# A nanobody against a Flavobacterium T9SS sorting domain protein

The target is a T9SS type A sorting domain-containing protein from Flavobacterium, and the sequence here may be only one domain of it. The binder is a nanobody (VHH). Every structure here is a computed model, and every binding outcome is a prediction rather than a measurement.

Target sequence: AGVYTVDALVQMPNYNDLQLSATMTIDNATITGVMFNNGTFTYDGTAHSIFVSGTTAGATVIYTITDSQNNTQPGNSAVNVGVYTVTAIISMANYENLELQAILTIDNDLGISESEEETKISVYPNPFTDIIKVSKIENVKVIYVFDISGRLVRTLAPSTELNLSNLAQESYLLVIVMENNYKKSFKIIKK

Starting nanobody: QVQLQESGGGLVQAGGSLRLSCAASGSISNLFAMGWYRQAPGKEREFVATIFWFGWPGYADSVKGRFTISRDNAKNTVYLQMNSLKPEDTAVYYCAVLLLDVDSDDPVLRYWGQGTQVTVSS

Backbone model:
């Protein structure tokens, strides 16, 4: 890429020479063939990373990672339970920069608990008839209920008892959002 | 911004199978779910299948047992395997990405693909 000068000299018998000059511009190309995929890991106390793929020699990749509170820092790795947005900027000489994003998830909702930490929240009974109890509401910001299509059907304030008596008899996703924007998700069944 | 690239539609005889694919790219943050919806001529868009970010699938009653949704997290791609197709499955099928923004009054942001036509002949 660059801006180049092209000079021409035009000569004719019985005429003065003519000097001409022009500029040629070659624009940067577009990077293709690069993917940045989400990654999901179970918390184990170690760092987990996600990476772009499909880069060629000469490309530089710089990562930043943003937590659910919009705090951004360098890198593409996380240890603690949470959902992180990782941004990759891919640069190469004579190419426009390419920006890609992917989600890194570290979670503990595979039914395996590594700790008796105070952040453990339980919901019960399941299946439920009318009321779902929530074992702890400390630092809970909001509670959402989604149907299986991903439609929001309820927004609830934090409470140890949730009245869901007017939901249809179906499966739902209960999402408890913490003040730090970490999400705890529960499949619930209304009977 | 999220870009969705759908493929796999086409014409098939009743009883046949098709597999739809949807690759999501671009800026994907706060992924909540990916899914498939469809719209037949003269009808409203209807839910077909979803898969939540932790792998839990959901299906409309009309497709349970015939359709299977799956997701390749490494490729950020969702698939819909459609078996035992019926003429009433004829529709434009749309891929969707759902993002969850917990700081918003409407916390679910929806992005749609351009759609892929599925036609099931009798």

The site lies on the target's C-terminal strands, which carry K141, Y144, F146, L173, V175, V177, K183, S185 and K187, and on the loop from D147 to L152. Residues are numbered sequentially along each chain, not by an antibody scheme. Each design applies one or more swaps to the template, the best binder so far, and is compared with it.

## CDR2 and its neighbours

Q: Does F52I make this nanobody a weaker binder of the target?

A: Yes, it is predicted to be weaker, so the starting design remains the template. F52, in CDR2, rests against the target's I148, G150 and L173. Isoleucine keeps only L173, and the binder shifts. The broad ring seems to span loop and strand in a way the smaller, branched side chain cannot.

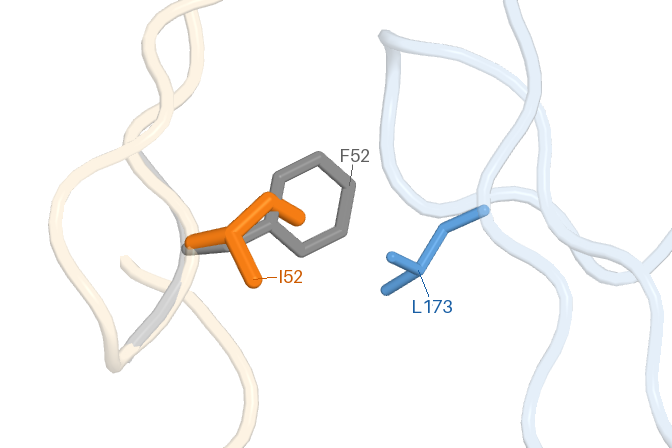
F52I beside target L173, with the old side chain in gray, the new one in orange and target residues in blue. These views use one predicted model apiece and draw its polar contacts as dashes; the text follows the consensus of the predictions, so the two can differ.

Q: What is the verdict on W53Y, G58A and L98I together?

A: Beneficial in the model, and this design becomes the template. In CDR2, W53 only grazes the target's S185, whereas tyrosine hydrogen-bonds to it and lies against K183. Nearby, alanine's methyl group firms up a faint contact with target I148. In CDR3, I98 touches target G150 more lightly than leucine did.

As the pose adjusts, binder F32 reaches target V175 and binder L100 reaches Y144 and F146, while binder P107 leaves L152. No single swap can take the credit.

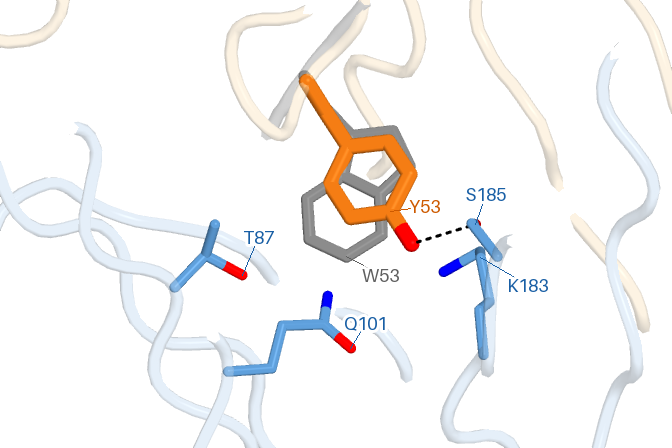
W53Y with target T87, Q101, K183 and S185.

Q: How does F54N look for binding?

A: Promising: predicted binding improves, and F54N joins the template. This CDR2 phenylalanine sits on the target's L173 and S185, which asparagine hardly reaches. The binder resettles and its Y53 now presses against S185, though other contacts disappear, including the hydrogen bond from binder R110 to target G150. Removing a bulky ring may let the neighbours seat better, but the contacts alone do not explain the gain.

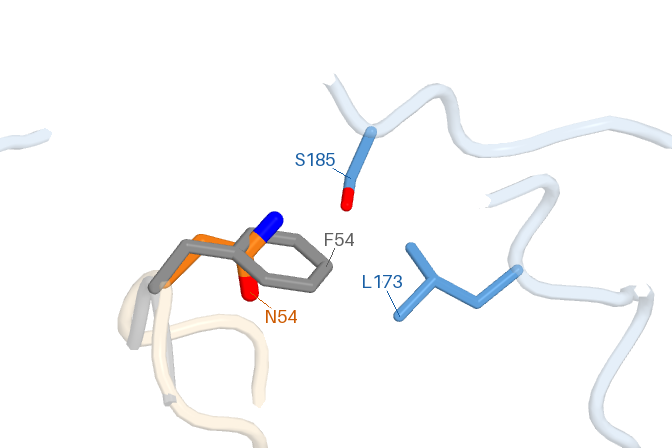
F54N with target L173 and S185.

Q: Would Y53I be considered an affinity-maturing change?

A: No, it erodes predicted affinity and is dropped. Y53 lies against the target's K183 and S185 and hydrogen-bonds to the serine. Isoleucine makes no lasting contact in the shifted pose, probably because it lacks both the reach and the hydroxyl group.

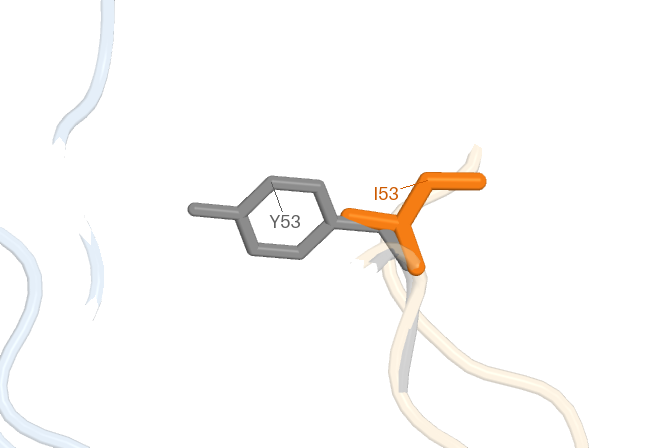
Y53I, with no target residue near enough to draw.

## Across the three CDRs

Q: What's the likely effect of Y53H, A58I and V102I together?

A: Likely a large loss in binding, so the template stands. In the template, Y53 engages the target's K183 and S185, A58 meets I148, and V102 in CDR3 touches Y144 and V177. The variant cannot be placed reliably, so its contacts are unknown. Histidine is shorter than tyrosine and both isoleucines add bulk, but the blame cannot be divided.

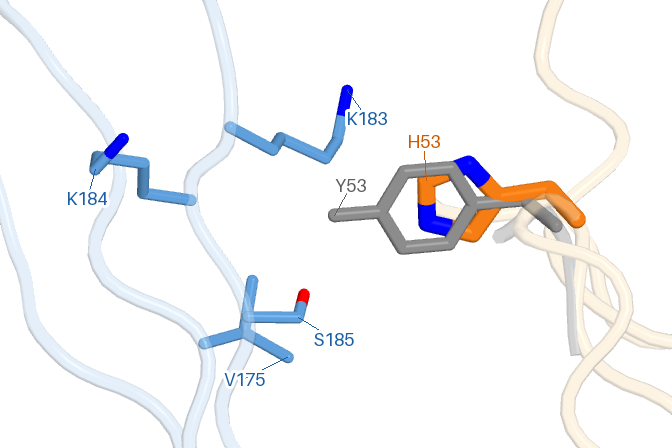
Y53H laid onto the template's pose, with target V175, K183, K184 and S185.

Q: Are F32V, F52L and V102L together positive, negative or null for affinity?

A: Strongly negative, most likely, and none is kept. In CDR1, valine retains the target's F146 but gives up V175. L52 merely brushes D147, I148 and L173, and L102 trades Y144 for N181 while keeping V177. The binder moves, and its D103 loses a salt bridge to target K141. Shrinking two aromatic side chains plausibly loosens the hydrophobic centre, though the swaps are not separated.

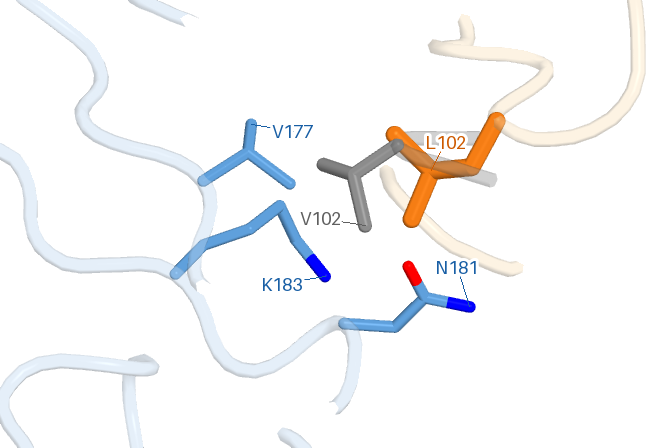
V102L with target V177, N181 and K183.

Q: Does F32R weaken the nanobody's hold on the target?

A: Yes, the predicted binding is far weaker, and F32 stays. Phenylalanine covers the target's nonpolar F146 and V175, while arginine leaves both and lies against K183. In the altered pose, binder Y53 also loses its hold on K183 and S185. A charged side chain appears ill suited to this greasy patch, especially beside a lysine.

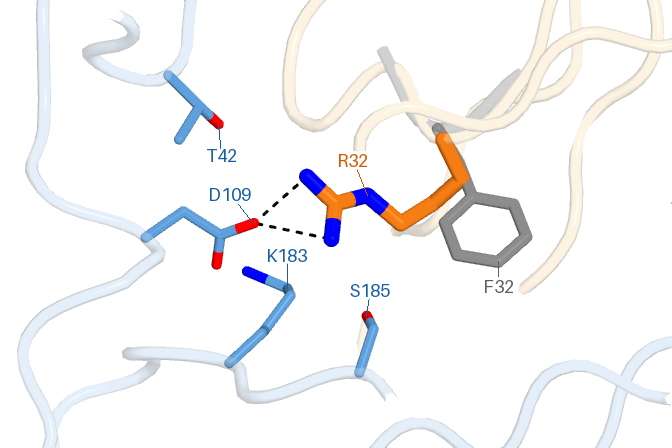
F32R with target T42, D109, K183 and S185.

Q: What is the verdict on L109T?

A: Neutral, as modelled, so the template is unchanged. Neither leucine nor threonine at this CDR3 position touches the target consistently, which probably explains the tolerance. Binder V102 picks up target N181 without evident benefit.

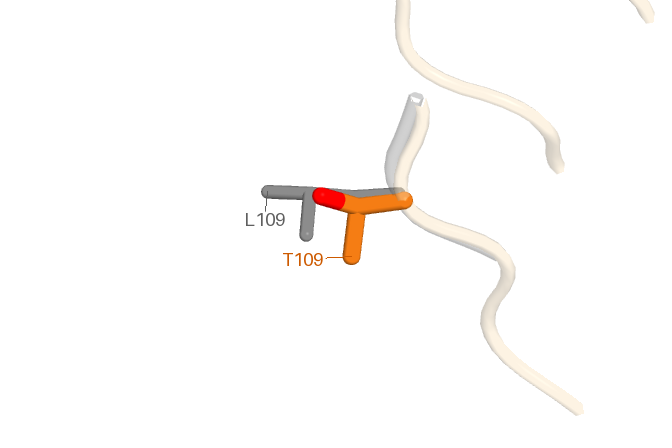
L109T, with no target residue within drawing range.

Q: How do F52Y, I98T and L100R look together?

A: Very poor; predicted binding deteriorates sharply, and the design is set aside. In the template, F52 spans the target's I148, G150 and L173, I98 meets G150, and L100 in CDR3 nestles against Y144, F146 and K183. No trustworthy arrangement emerges for the variant. Each swap adds polarity to a largely nonpolar contact, which may be the shared problem.

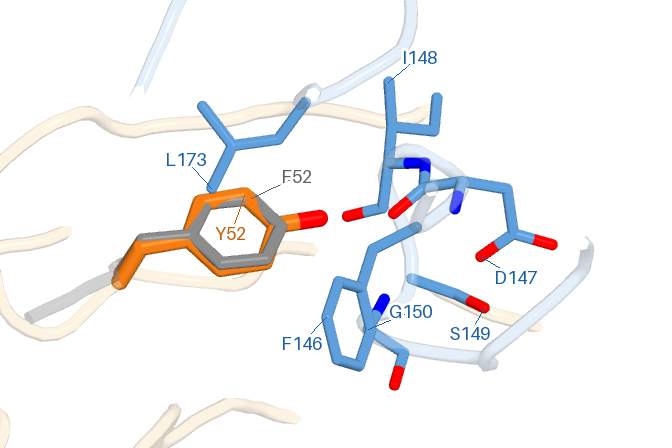
F52Y laid onto the template's pose, with target F146, the D147 to G150 loop segment and L173.

Q: Would R110F count as an affinity-maturing change?

A: No, computed affinity stays about flat, and R110 is retained. This CDR3 arginine hydrogen-bonds to the backbone of the target's S149. Phenylalanine instead leans on G150 and R151 as the pose shifts, so one kind of contact seems to substitute for another.

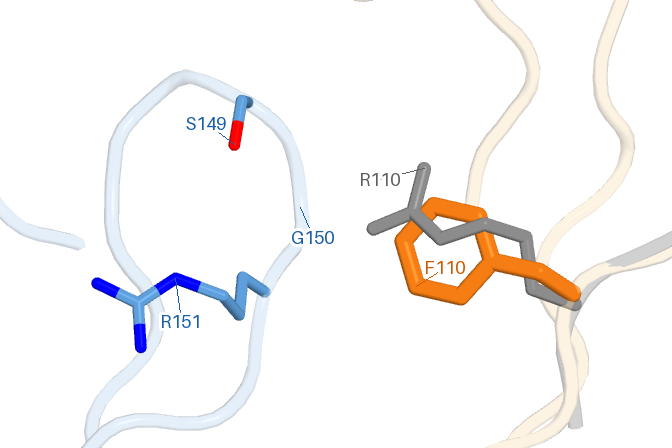
R110F with target S149, G150 and R151.

Q: What's the likely effect of F52L, W56T and P107F together?

A: Likely a steep loss in binding, and the template holds. Besides replacing the F52 ring, this design removes CDR2's W56, which spreads over the target's S171, Y172, L173 and K187. It also enlarges CDR3's P107, which sits against target Y144. The model finds no dependable placement. Lost aromatic surface and an altered CDR3 shape are both possible causes.

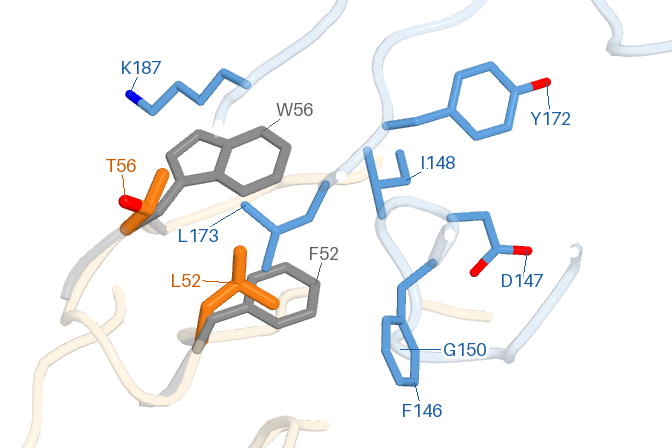
F52L and W56T laid onto the template's pose, with target residues including I148, Y172, L173 and K187.

## Along the target's strands and loop

Q: Is D103T positive, negative or null for affinity?

A: Null, most likely, so D103 stays. This CDR3 aspartate forms a salt bridge with the target's K141, whereas threonine just skims N181. In the adjusted pose, the backbone of binder V102 hydrogen-bonds to K141, which may compensate.

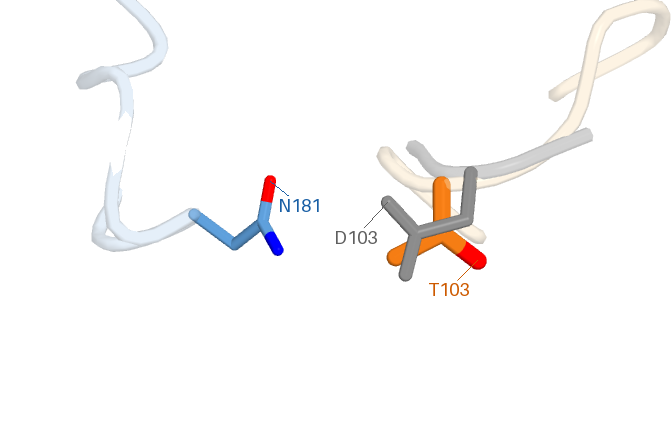
D103T with target N181.

Q: Does F52D make the nanobody a weaker binder?

A: Yes, weaker by prediction, and it is discarded. Aspartate abandons the target's I148 and G150 and scarcely meets L173. As the binder shifts, its W56 loses target Y172 and its R110 loses the bond to S149. A short, charged side chain presumably cannot fill the nonpolar space that the ring occupies.

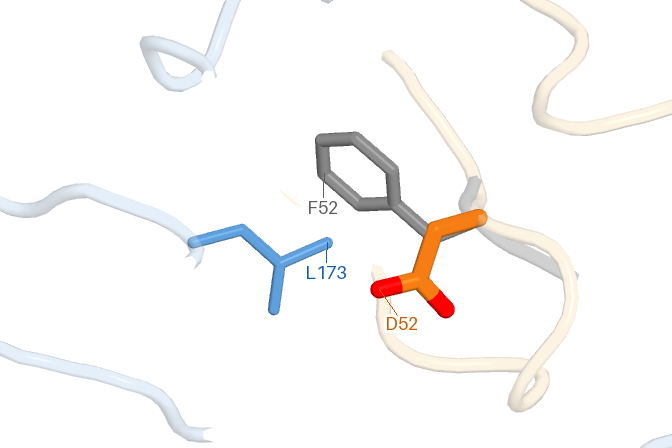
F52D with target L173.

Q: What is the verdict on L100F?

A: Detrimental in the model, so leucine remains. Phenylalanine touches the same target residues, Y144, F146 and K183. However, the pose moves, binder Y53 no longer presses on target S185, and binder P107 leaves Y144. The larger ring may fit its own spot at its neighbours' expense.

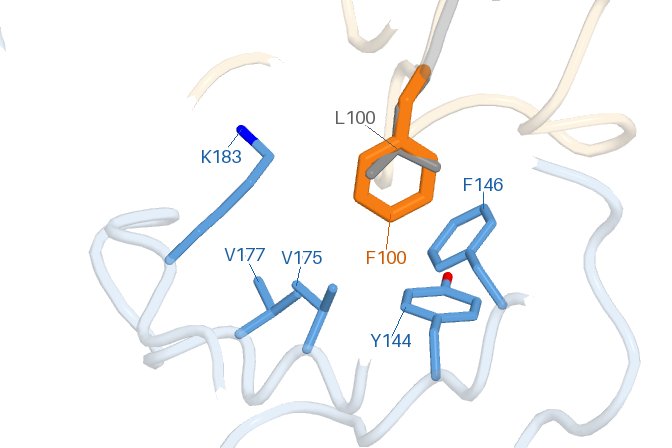
L100F with target Y144, F146, V175, V177 and K183.

Q: How do A58I, L100G and D103N look together?

A: Very poor; expected binding falls a long way, and the template is kept. Isoleucine adds bulk where A58 meets the target's I148. Glycine removes the side chain that rests on Y144, F146 and K183, and asparagine removes the charge paired with K141. The variant's position is too uncertain to show contacts. Since D103T is tolerated, the other two swaps are likelier suspects, but neither is tested alone.

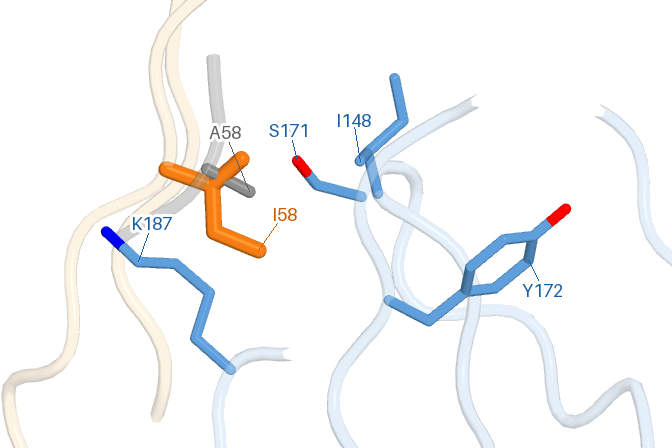
A58I with target I148, S171, Y172 and K187.

Q: Would F52Y on its own be considered affinity-maturing?

A: No, it erodes predicted affinity and is not adopted. Tyrosine keeps the target's L173 and hydrogen-bonds to the backbone of D147 and I148, but stops packing against I148 and G150. The binder shifts, and its T50 and R110 lose their own hydrogen bonds to that loop. The added hydroxyl seems to displace more than it contributes.

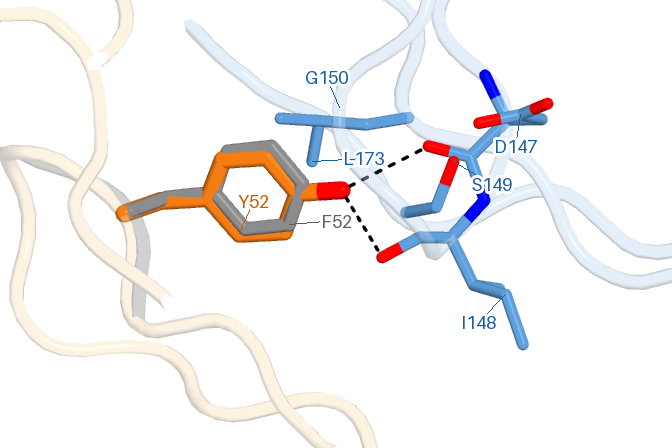
F52Y with target D147, I148, S149, G150 and L173.

## The complex as a whole

The best design carries W53Y, F54N, G58A and L98I. It is predicted to bind far better than the starting nanobody, and its interface is modelled with confidence.

Final nanobody: QVQLQESGGGLVQAGGSLRLSCAASGSISNLFAMGWYRQAPGKEREFVATIFYNGWPAYADSVKGRFTISRDNAKNTVYLQMNSLKPEDTAVYYCAVILLDVDSDDPVLRYWGQGTQVTVSS

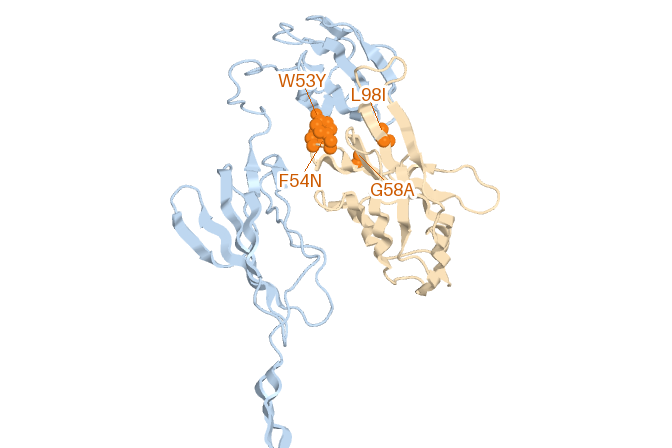
The final complex, with the target in pale blue, the binder in pale orange and side chains that differ from the start as orange spheres.

## What this target wants from a binder

The predictions favor a snug hydrophobic centre. Binder F52 bridges the target's I148, G150 and L173, and isoleucine, aspartate and tyrosine each do worse there. Binder F32 covers target F146 and V175, where arginine is very costly. At binder position 100, leucine suits the target's Y144, F146 and K183 better than a larger ring does.

Beside this centre, the models favor tyrosine at binder position 53, reaching target K183 and hydrogen-bonding to S185, and asparagine over phenylalanine at 54. Binder A58, I98, W56, V102 and P107 also make contact, though their individual worth is untested. So is that of binder Y37, F47 and T50, which hold the target's loop at I148 and S149. Binder positions 103, 109 and 110 each tolerate the one replacement tried alone.

The predictions argue against putting charge into the nonpolar centre, shrinking the rings at binder positions 32, 52 and 53, or adding bulk or hydrogen bonds that unseat neighbouring contacts.